# Side-chain swaps in a minibinder against a Richelia Mrr domain protein

Target sequence: MLEVKNNYYLIADEYGTPELKISNLLRAFSSCPQKLGEGYKEVGLGLFTDEPQLSFLDFYLKQGEKLIIGEIRNYPVLNLDVATSIQEELKVSMQEANAQEAILIVPSIVSTEIQDYLKQHNIIVWDIEDIQVIEEIRNNLIKETVPIQQLAHA

Starting binder sequence: MKTLEEAREEAKNLILKAMKEFKEDYKKKHGEDPTKKEEDAFWDYVEKIYYPPYYKYKNQYRKERR

Predicted complex (target, then binder):
Amino acid sequence: MLEVKNNYYLIADEYGTPELKISNLLRAFSSCPQKLGEGYKEVGLGLFTDEPQLSFLDFYLKQGEKLIIGEIRNYPVLNLDVATSIQEELKVSMQEANAQEAILIVPSIVSTEIQDYLKQHNIIVWDIEDIQVIEEIRNNLIKETVPIQQLAHA
Amino acid sequence: MKTLEEAREEAKNLILKAMKEFKEDYKKKHGEDPTKKEEDAFWDYVEKIYYPPYYKYKNQYRKERR
């Protein structure tokens, strides 16, 4: 058991990319999408979707009947030039998916100025700080306990 | 000649097959299912093998939309 586990973990840890790790993180919420945000009913990945119109996306969220498309970009810096380019790309993606909102995940720090620019185009940024919060939520899904010593009576 | 959708289906099917075989082999050898952490690590490993060929077509699709 230990040798097999070590082999799998060593190989997986050595070759992870941020995009694949973030996708794996989001997949963990497929059974509990509401943990990512109020009202979310579905989290899906484009690679695995059965809906052809969503297959080109990195991910998507459904909030009631509202579709939010998602893209993951491993930008070391998201400056205005790059933000303008991705905004134009995501505008096309939103039109093709019939969505009015997008989430852009960037595993780096993104300035308030750039986040505000993208928000004007209905694009919400989840930067590295947001990803860390999501990772903490995922970790709590498997470690939830109730402190018995604080339950003097029920 | 391969389309983006064909590349996606190939990657999806290879990943899902590898995950199914991993879980079956793990249970056969260890008598229990893998933990969530172990499963996620193997997802990452399998995706590193099969995602890059698909990513090539996805990148071309992204360039053509500009």

The target is a restriction endonuclease type IV Mrr domain-containing protein from an unclassified Richelia, possibly just one domain of it. Every structure and binding outcome here comes from computer modelling rather than measurement.

The 66-residue binder begins with its first helix against the target stretch around L47, F48 and S55. Its second helix passes target R27 and L20 and reaches the charged target residues D58, E71, R73 and E96. All swaps are in the binder, and each variant is built from and compared with the running best, initially the starting design.

## I15Q and K37L

What happens with glutamine at position 15 in helix 1 and leucine at 37 in helix 2?

Prediction: The variant is a poorer predicted binder and is dropped. Binder I15 rests on target F48, while binder K37 has no consistent partner. A polar group may suit that aromatic ring badly, but the variant cannot be placed reliably, and neither swap is tested alone.

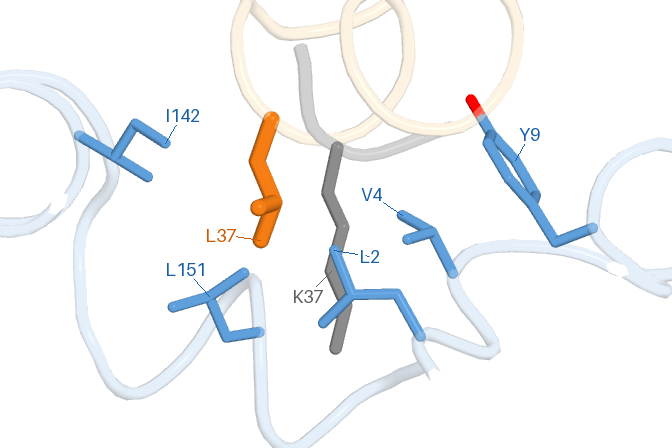
K37L, with the old side chain gray, the new one orange, and target residues including Y9, I142 and L151 blue. Each close-up shows one of several predicted models, with close polar atoms joined by dashes; a bond that most other predictions lack is treated as absent in the text.

## K12F and A41S

How does phenylalanine in helix 1 fare alongside serine in helix 2?

Prediction: Predicted affinity is lower, so the starting design stays. Binder K12 lies against target L47 and F48, whereas binder A41 makes no lasting contact. The new binding arrangement is too uncertain to show which swap is responsible.

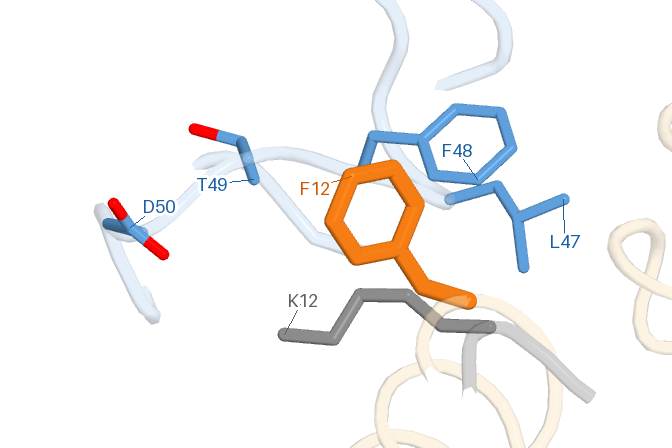
K12F, overlaid on the earlier design's pose, with target L47, F48 and D50.

## K58R

Can arginine stand in for this helix 2 lysine?

Prediction: K58R is predicted to destabilize the complex and is discarded. The lysine forms a salt bridge with target D58. Arginine keeps the charge, so its larger, flatter tip may be the difficulty, though there is no dependable pose to confirm this.

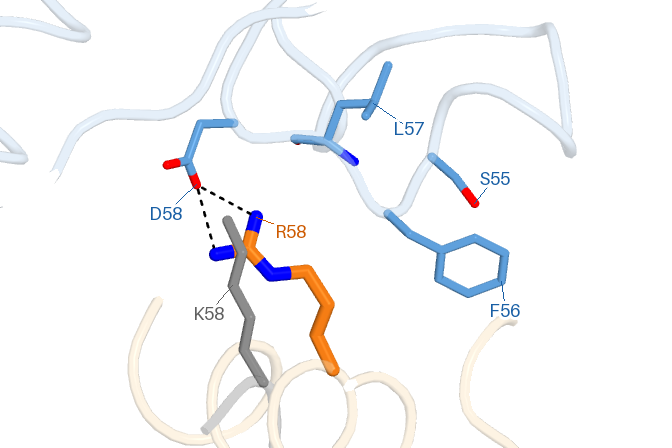
K58R beside target F56, L57 and D58.

## D25P

What does a proline do in helix 1?

Prediction: Predicted affinity is about the same, and D25P is not adopted. Neither residue holds a contact with the target. Proline often bends or ends a helix, which might explain why the pose shifts, with binder L4 now meeting target F56.

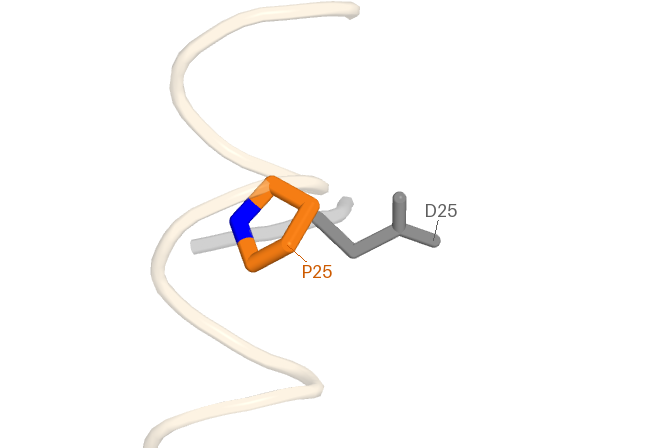
D25P, with the old binder overlaid on the new pose and no target residue near enough to draw.

## R8H and W43S

What if histidine enters helix 1 and serine enters helix 2?

Prediction: This pair is a predicted loss and is set aside. Binder R8 hydrogen-bonds to the backbone of target G46, L47 and T49, and binder W43 lies against target R27 and F48. The smaller replacements probably cannot reach as far, but their placement is uncertain and their effects cannot be separated.

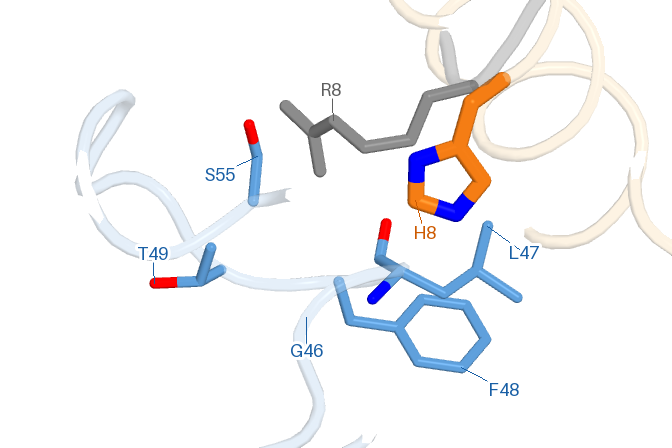
R8H, overlaid on the earlier design's pose, with target G46, L47, T49 and S55.

## K36F

How does phenylalanine compare with lysine at the start of helix 2?

Prediction: K36F is a predicted gain and joins the running best. The lysine only grazes target A28, while the ring settles against both A28 and I142 of the target. Covering this nonpolar patch with a nonpolar side chain is the likely benefit.

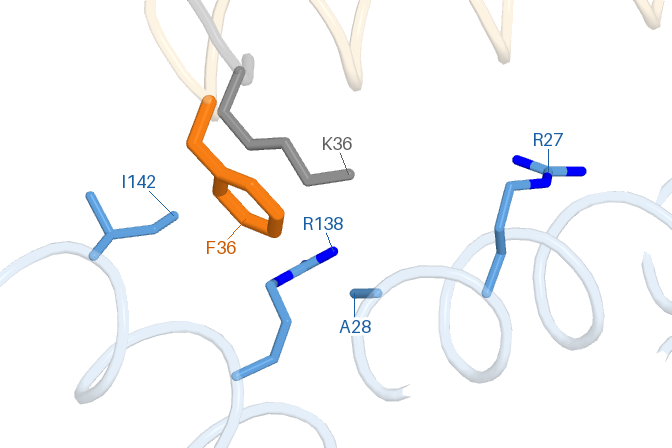
K36F with target R27, A28, R138 and I142.

## E47M

What follows from replacing glutamate with methionine midway along helix 2?

Prediction: Predicted affinity is much higher, and E47M is carried forward. Glutamate touches target L20 and hydrogen-bonds to target N24, whereas methionine lies between target L20 and F48. A flexible, uncharged chain plausibly suits these hydrophobic neighbours far better than a carboxylate, which is costly to pull out of water. Elsewhere, binder L4 meets target F56 and binder Y55 bonds to target E19, while binder R65 loses its bond to target S93.

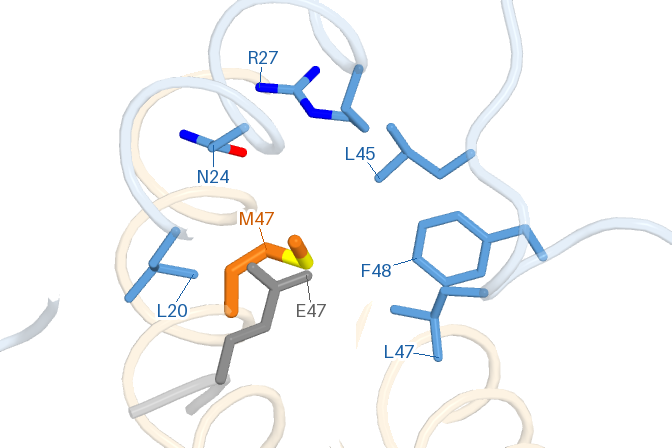
E47M among target L20, N24, L47 and F48.

## K48W

Does tryptophan at the next position in helix 2 make a difference?

Prediction: K48W leaves expected binding much as it was and is not kept. The lysine contacts target Y15, and the tryptophan instead covers target T17, L20 and K21. Binder M47 loses touch with target L20, so the ring may simply trade one contact for another.

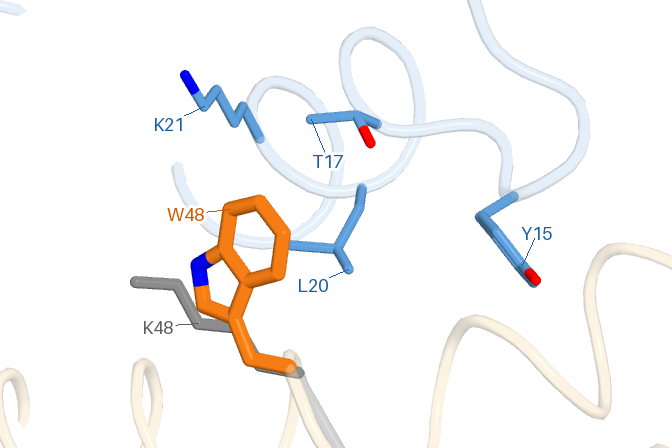
K48W near target Y15, T17, L20 and K21.

## L16F

What comes of making this helix 1 leucine aromatic?

Prediction: The variant is a comparable predicted binder, so leucine stays. Both side chains lean on target F48, and contacts elsewhere are both made and broken. Leucine appears to supply enough hydrophobic surface already.

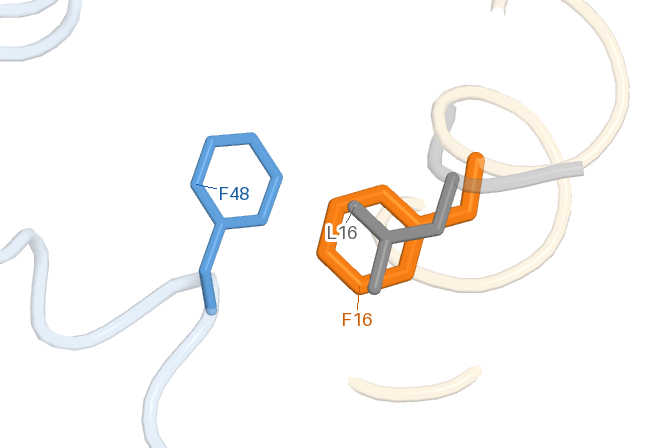
L16F next to target F48.

## R8N

How does asparagine fare in place of arginine in helix 1?

Prediction: R8N is expected to be a weaker binder and is dropped. Asparagine still touches target L47, but gives up target S55 and the hydrogen bonds to the backbone of target G46, L47 and T49. It is probably too short to span that site, and new packing by neighbouring binder residues does not compensate.

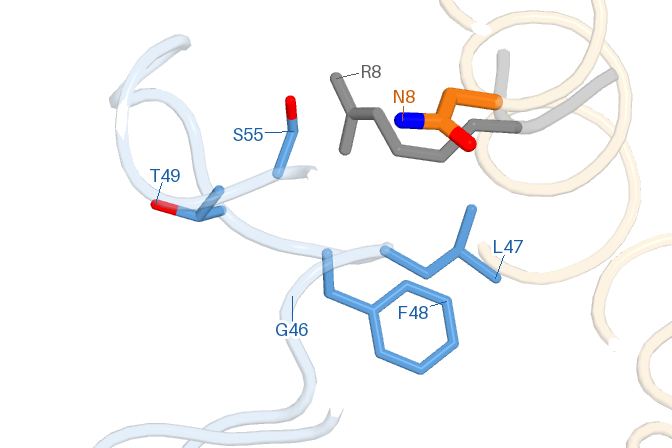
R8N with target G46, L47, T49 and S55.

## K12A

What happens when this helix 1 lysine is trimmed to alanine?

Prediction: Predicted affinity hardly moves, and the running best keeps lysine. In that design, binder K12 touches target F48 and pairs with target D50. Alanine loses the salt bridge but contacts target L47 and F48, suggesting that the charge pair is dispensable.

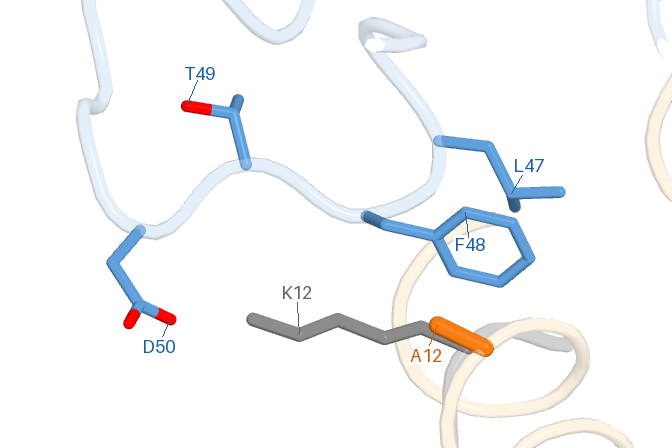
K12A beside target L47, F48 and D50.

## A11D

What is the effect of aspartate one position earlier in helix 1?

Prediction: A11D is predicted to destabilize the complex, so alanine remains. Either residue only brushes target L47, and direct contacts explain little. A charge beside that leucine may be unfavourable. Farther off, binder Y55 loses its hydrogen bond to target E19, and binder R65 its salt bridge to target E96.

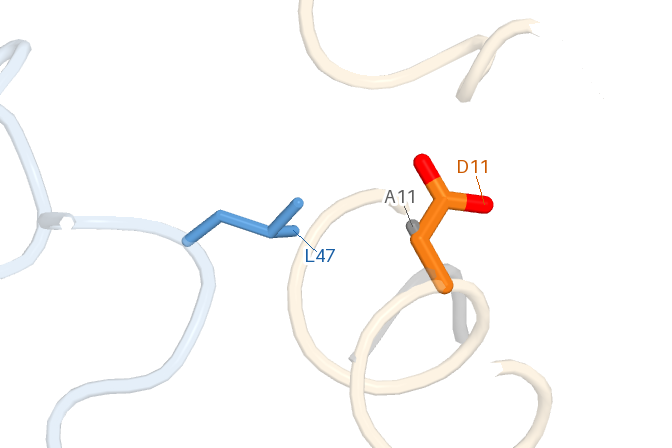
A11D near target L47.

## R8K

Are lysine and arginine interchangeable at this helix 1 position?

Prediction: R8K brings a predicted loss and is not retained. Lysine still lies against target L47 and S55, and hydrogen-bonds to S55 and the target T49 backbone. The backbone bonds to target G46 and L47 disappear. Charge alone seems insufficient, probably because arginine's branched tip can donate hydrogen bonds over a wider span.

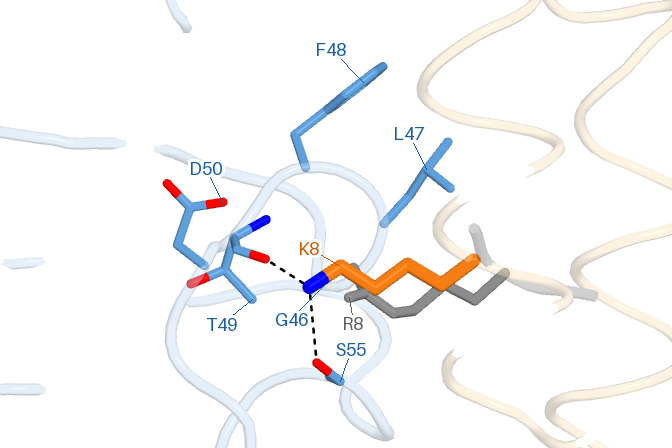
R8K with target G46, L47, T49 and S55.

## E39R and Y51W

What do a charge reversal and a larger ring do together in helix 2?

Prediction: Modelled binding is essentially unchanged, and neither swap is kept. Binder E39 scarcely reaches target I148, while arginine bonds to the backbone of target L151 but sits near the positive target R27. At binder position 51, tryptophan adds target G16 and E19 to tyrosine's contact with target L20. Repulsion may offset the added contacts, or both swaps may matter little.

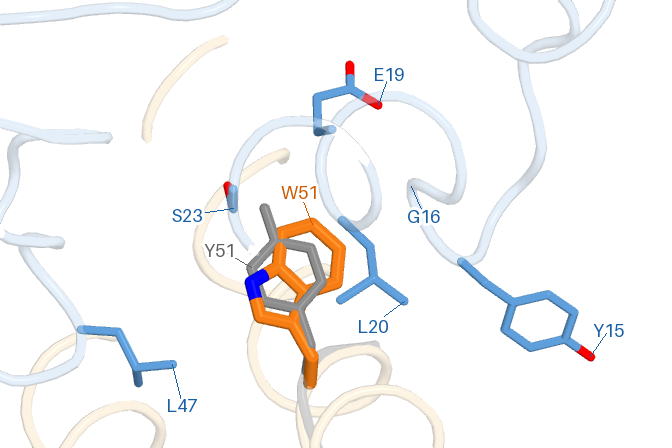
Y51W among target G16, E19, L20 and S23.

## K12R and Y55K

How does arginine in helix 1 combine with lysine in helix 2?

Prediction: The result is a poorer predicted binder, leaving the running best in place. Binder R12 keeps target F48 and D50 as partners, adding target L47 and a bond to the F48 backbone. Binder K55 still touches target E19 but lacks tyrosine's hydrogen bond to it. Losing the tyrosine is a plausible cause, although no variant isolates it.

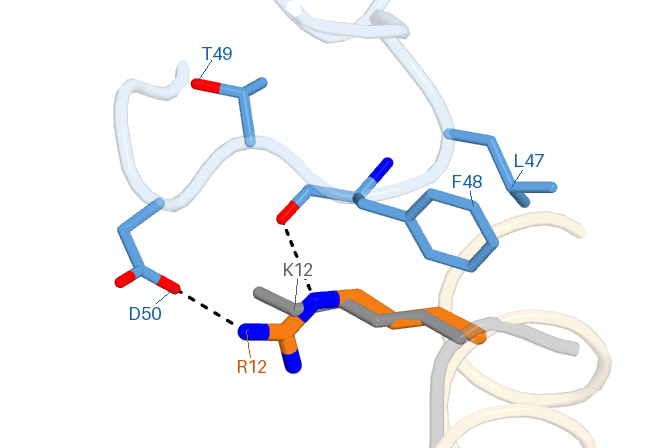
K12R beside target L47, F48 and D50.

## D44S and R66F

What about serine in helix 2 with phenylalanine at the binder's C-terminus?

Prediction: Together they are predicted to stabilize the complex, and both enter the running best. Binder D44 only skims target N24, whereas serine hydrogen-bonds to it. Binder R66 pairs with target E89 but lies near the like-charged target R73, while phenylalanine rests on target E89 and V92.

The new bond, nonpolar packing and relief from repulsion could each contribute, so neither swap gets sole credit. Other contacts also shift: binder Y51 bonds to target S23, binder Y55 moves its bond from target E19 to D58, and binder M47 leaves target L20.

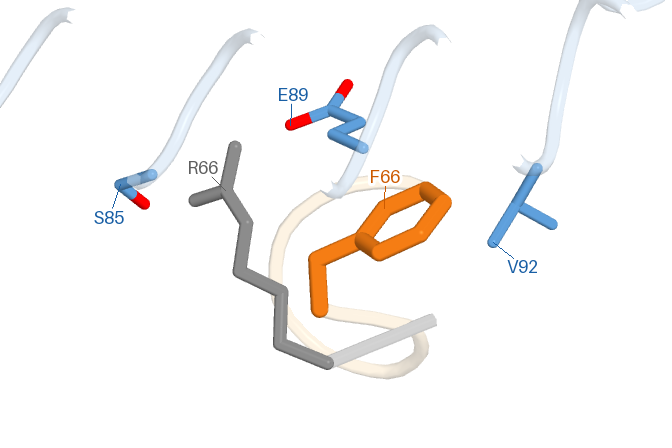
R66F with target S85, E89 and V92.

## I15V

Does removing one carbon from this helix 1 side chain matter?

Prediction: Predicted affinity is lower with I15V, so isoleucine stays. Both residues touch target F48, while target L47 loses binder Y51 and gains binder M47. Valine may fill the space less snugly, but the contacts do not settle the cause.

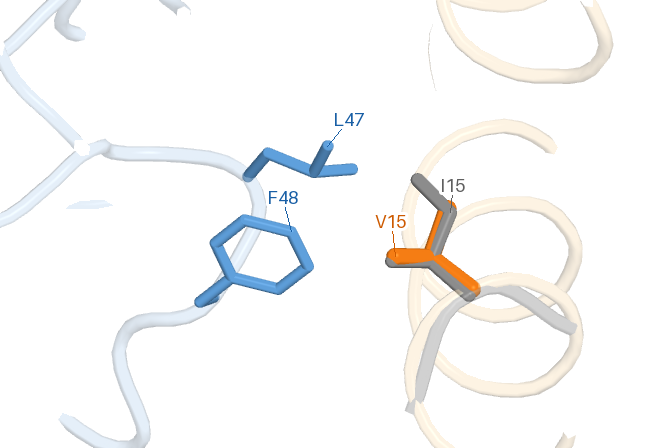
I15V next to target L47 and F48.

## Which design comes out ahead?

The overall best carries K36F, D44S, E47M and R66F. It is expected to be a much stronger binder than the starting design, and its interface is modelled with confidence.

Final binder sequence: MKTLEEAREEAKNLILKAMKEFKEDYKKKHGEDPTFKEEDAFWSYVMKIYYPPYYKYKNQYRKERF

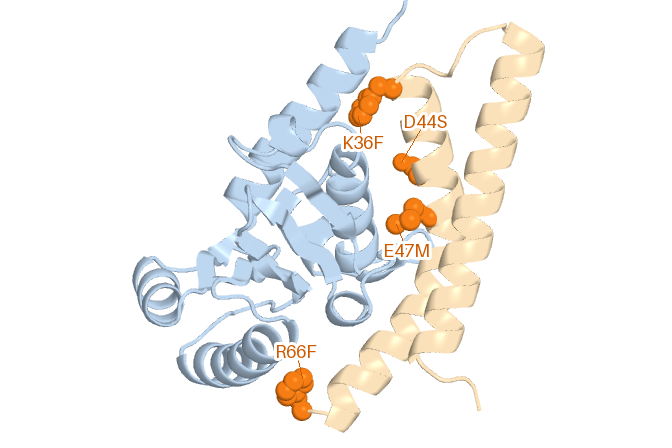
The final complex, with the target pale blue, the binder pale orange, and side chains that differ from the start as orange spheres.

## What does this target want from a binder?

The predictions favor a hydrophobic cluster around target F48, built from binder I15, L16, W43 and M47. Methionine in place of glutamate at 47 gives the largest predicted gain, and isoleucine is preferred to valine at 15. Beside this cluster, binder position 8 does best with arginine bonding to the target backbone.

At the edges, the predictions favor phenylalanine at binder position 36, facing target A28 and I142, and the combination of a small polar serine at 44 with phenylalanine at 66. Binder Y51 and Y55 supply both packing and hydrogen bonds, while binder D40, K58, R62 and R65 meet opposite charges, though of these only K58 is tested alone.

The predictions argue against shortening binder R8 or I15, placing aspartate at 11, or exchanging lysine for arginine at 58. Larger rings at binder positions 16 and 48 bring no clear predicted gain, so added bulk seems most useful where it reaches nonpolar target surface that is still uncovered.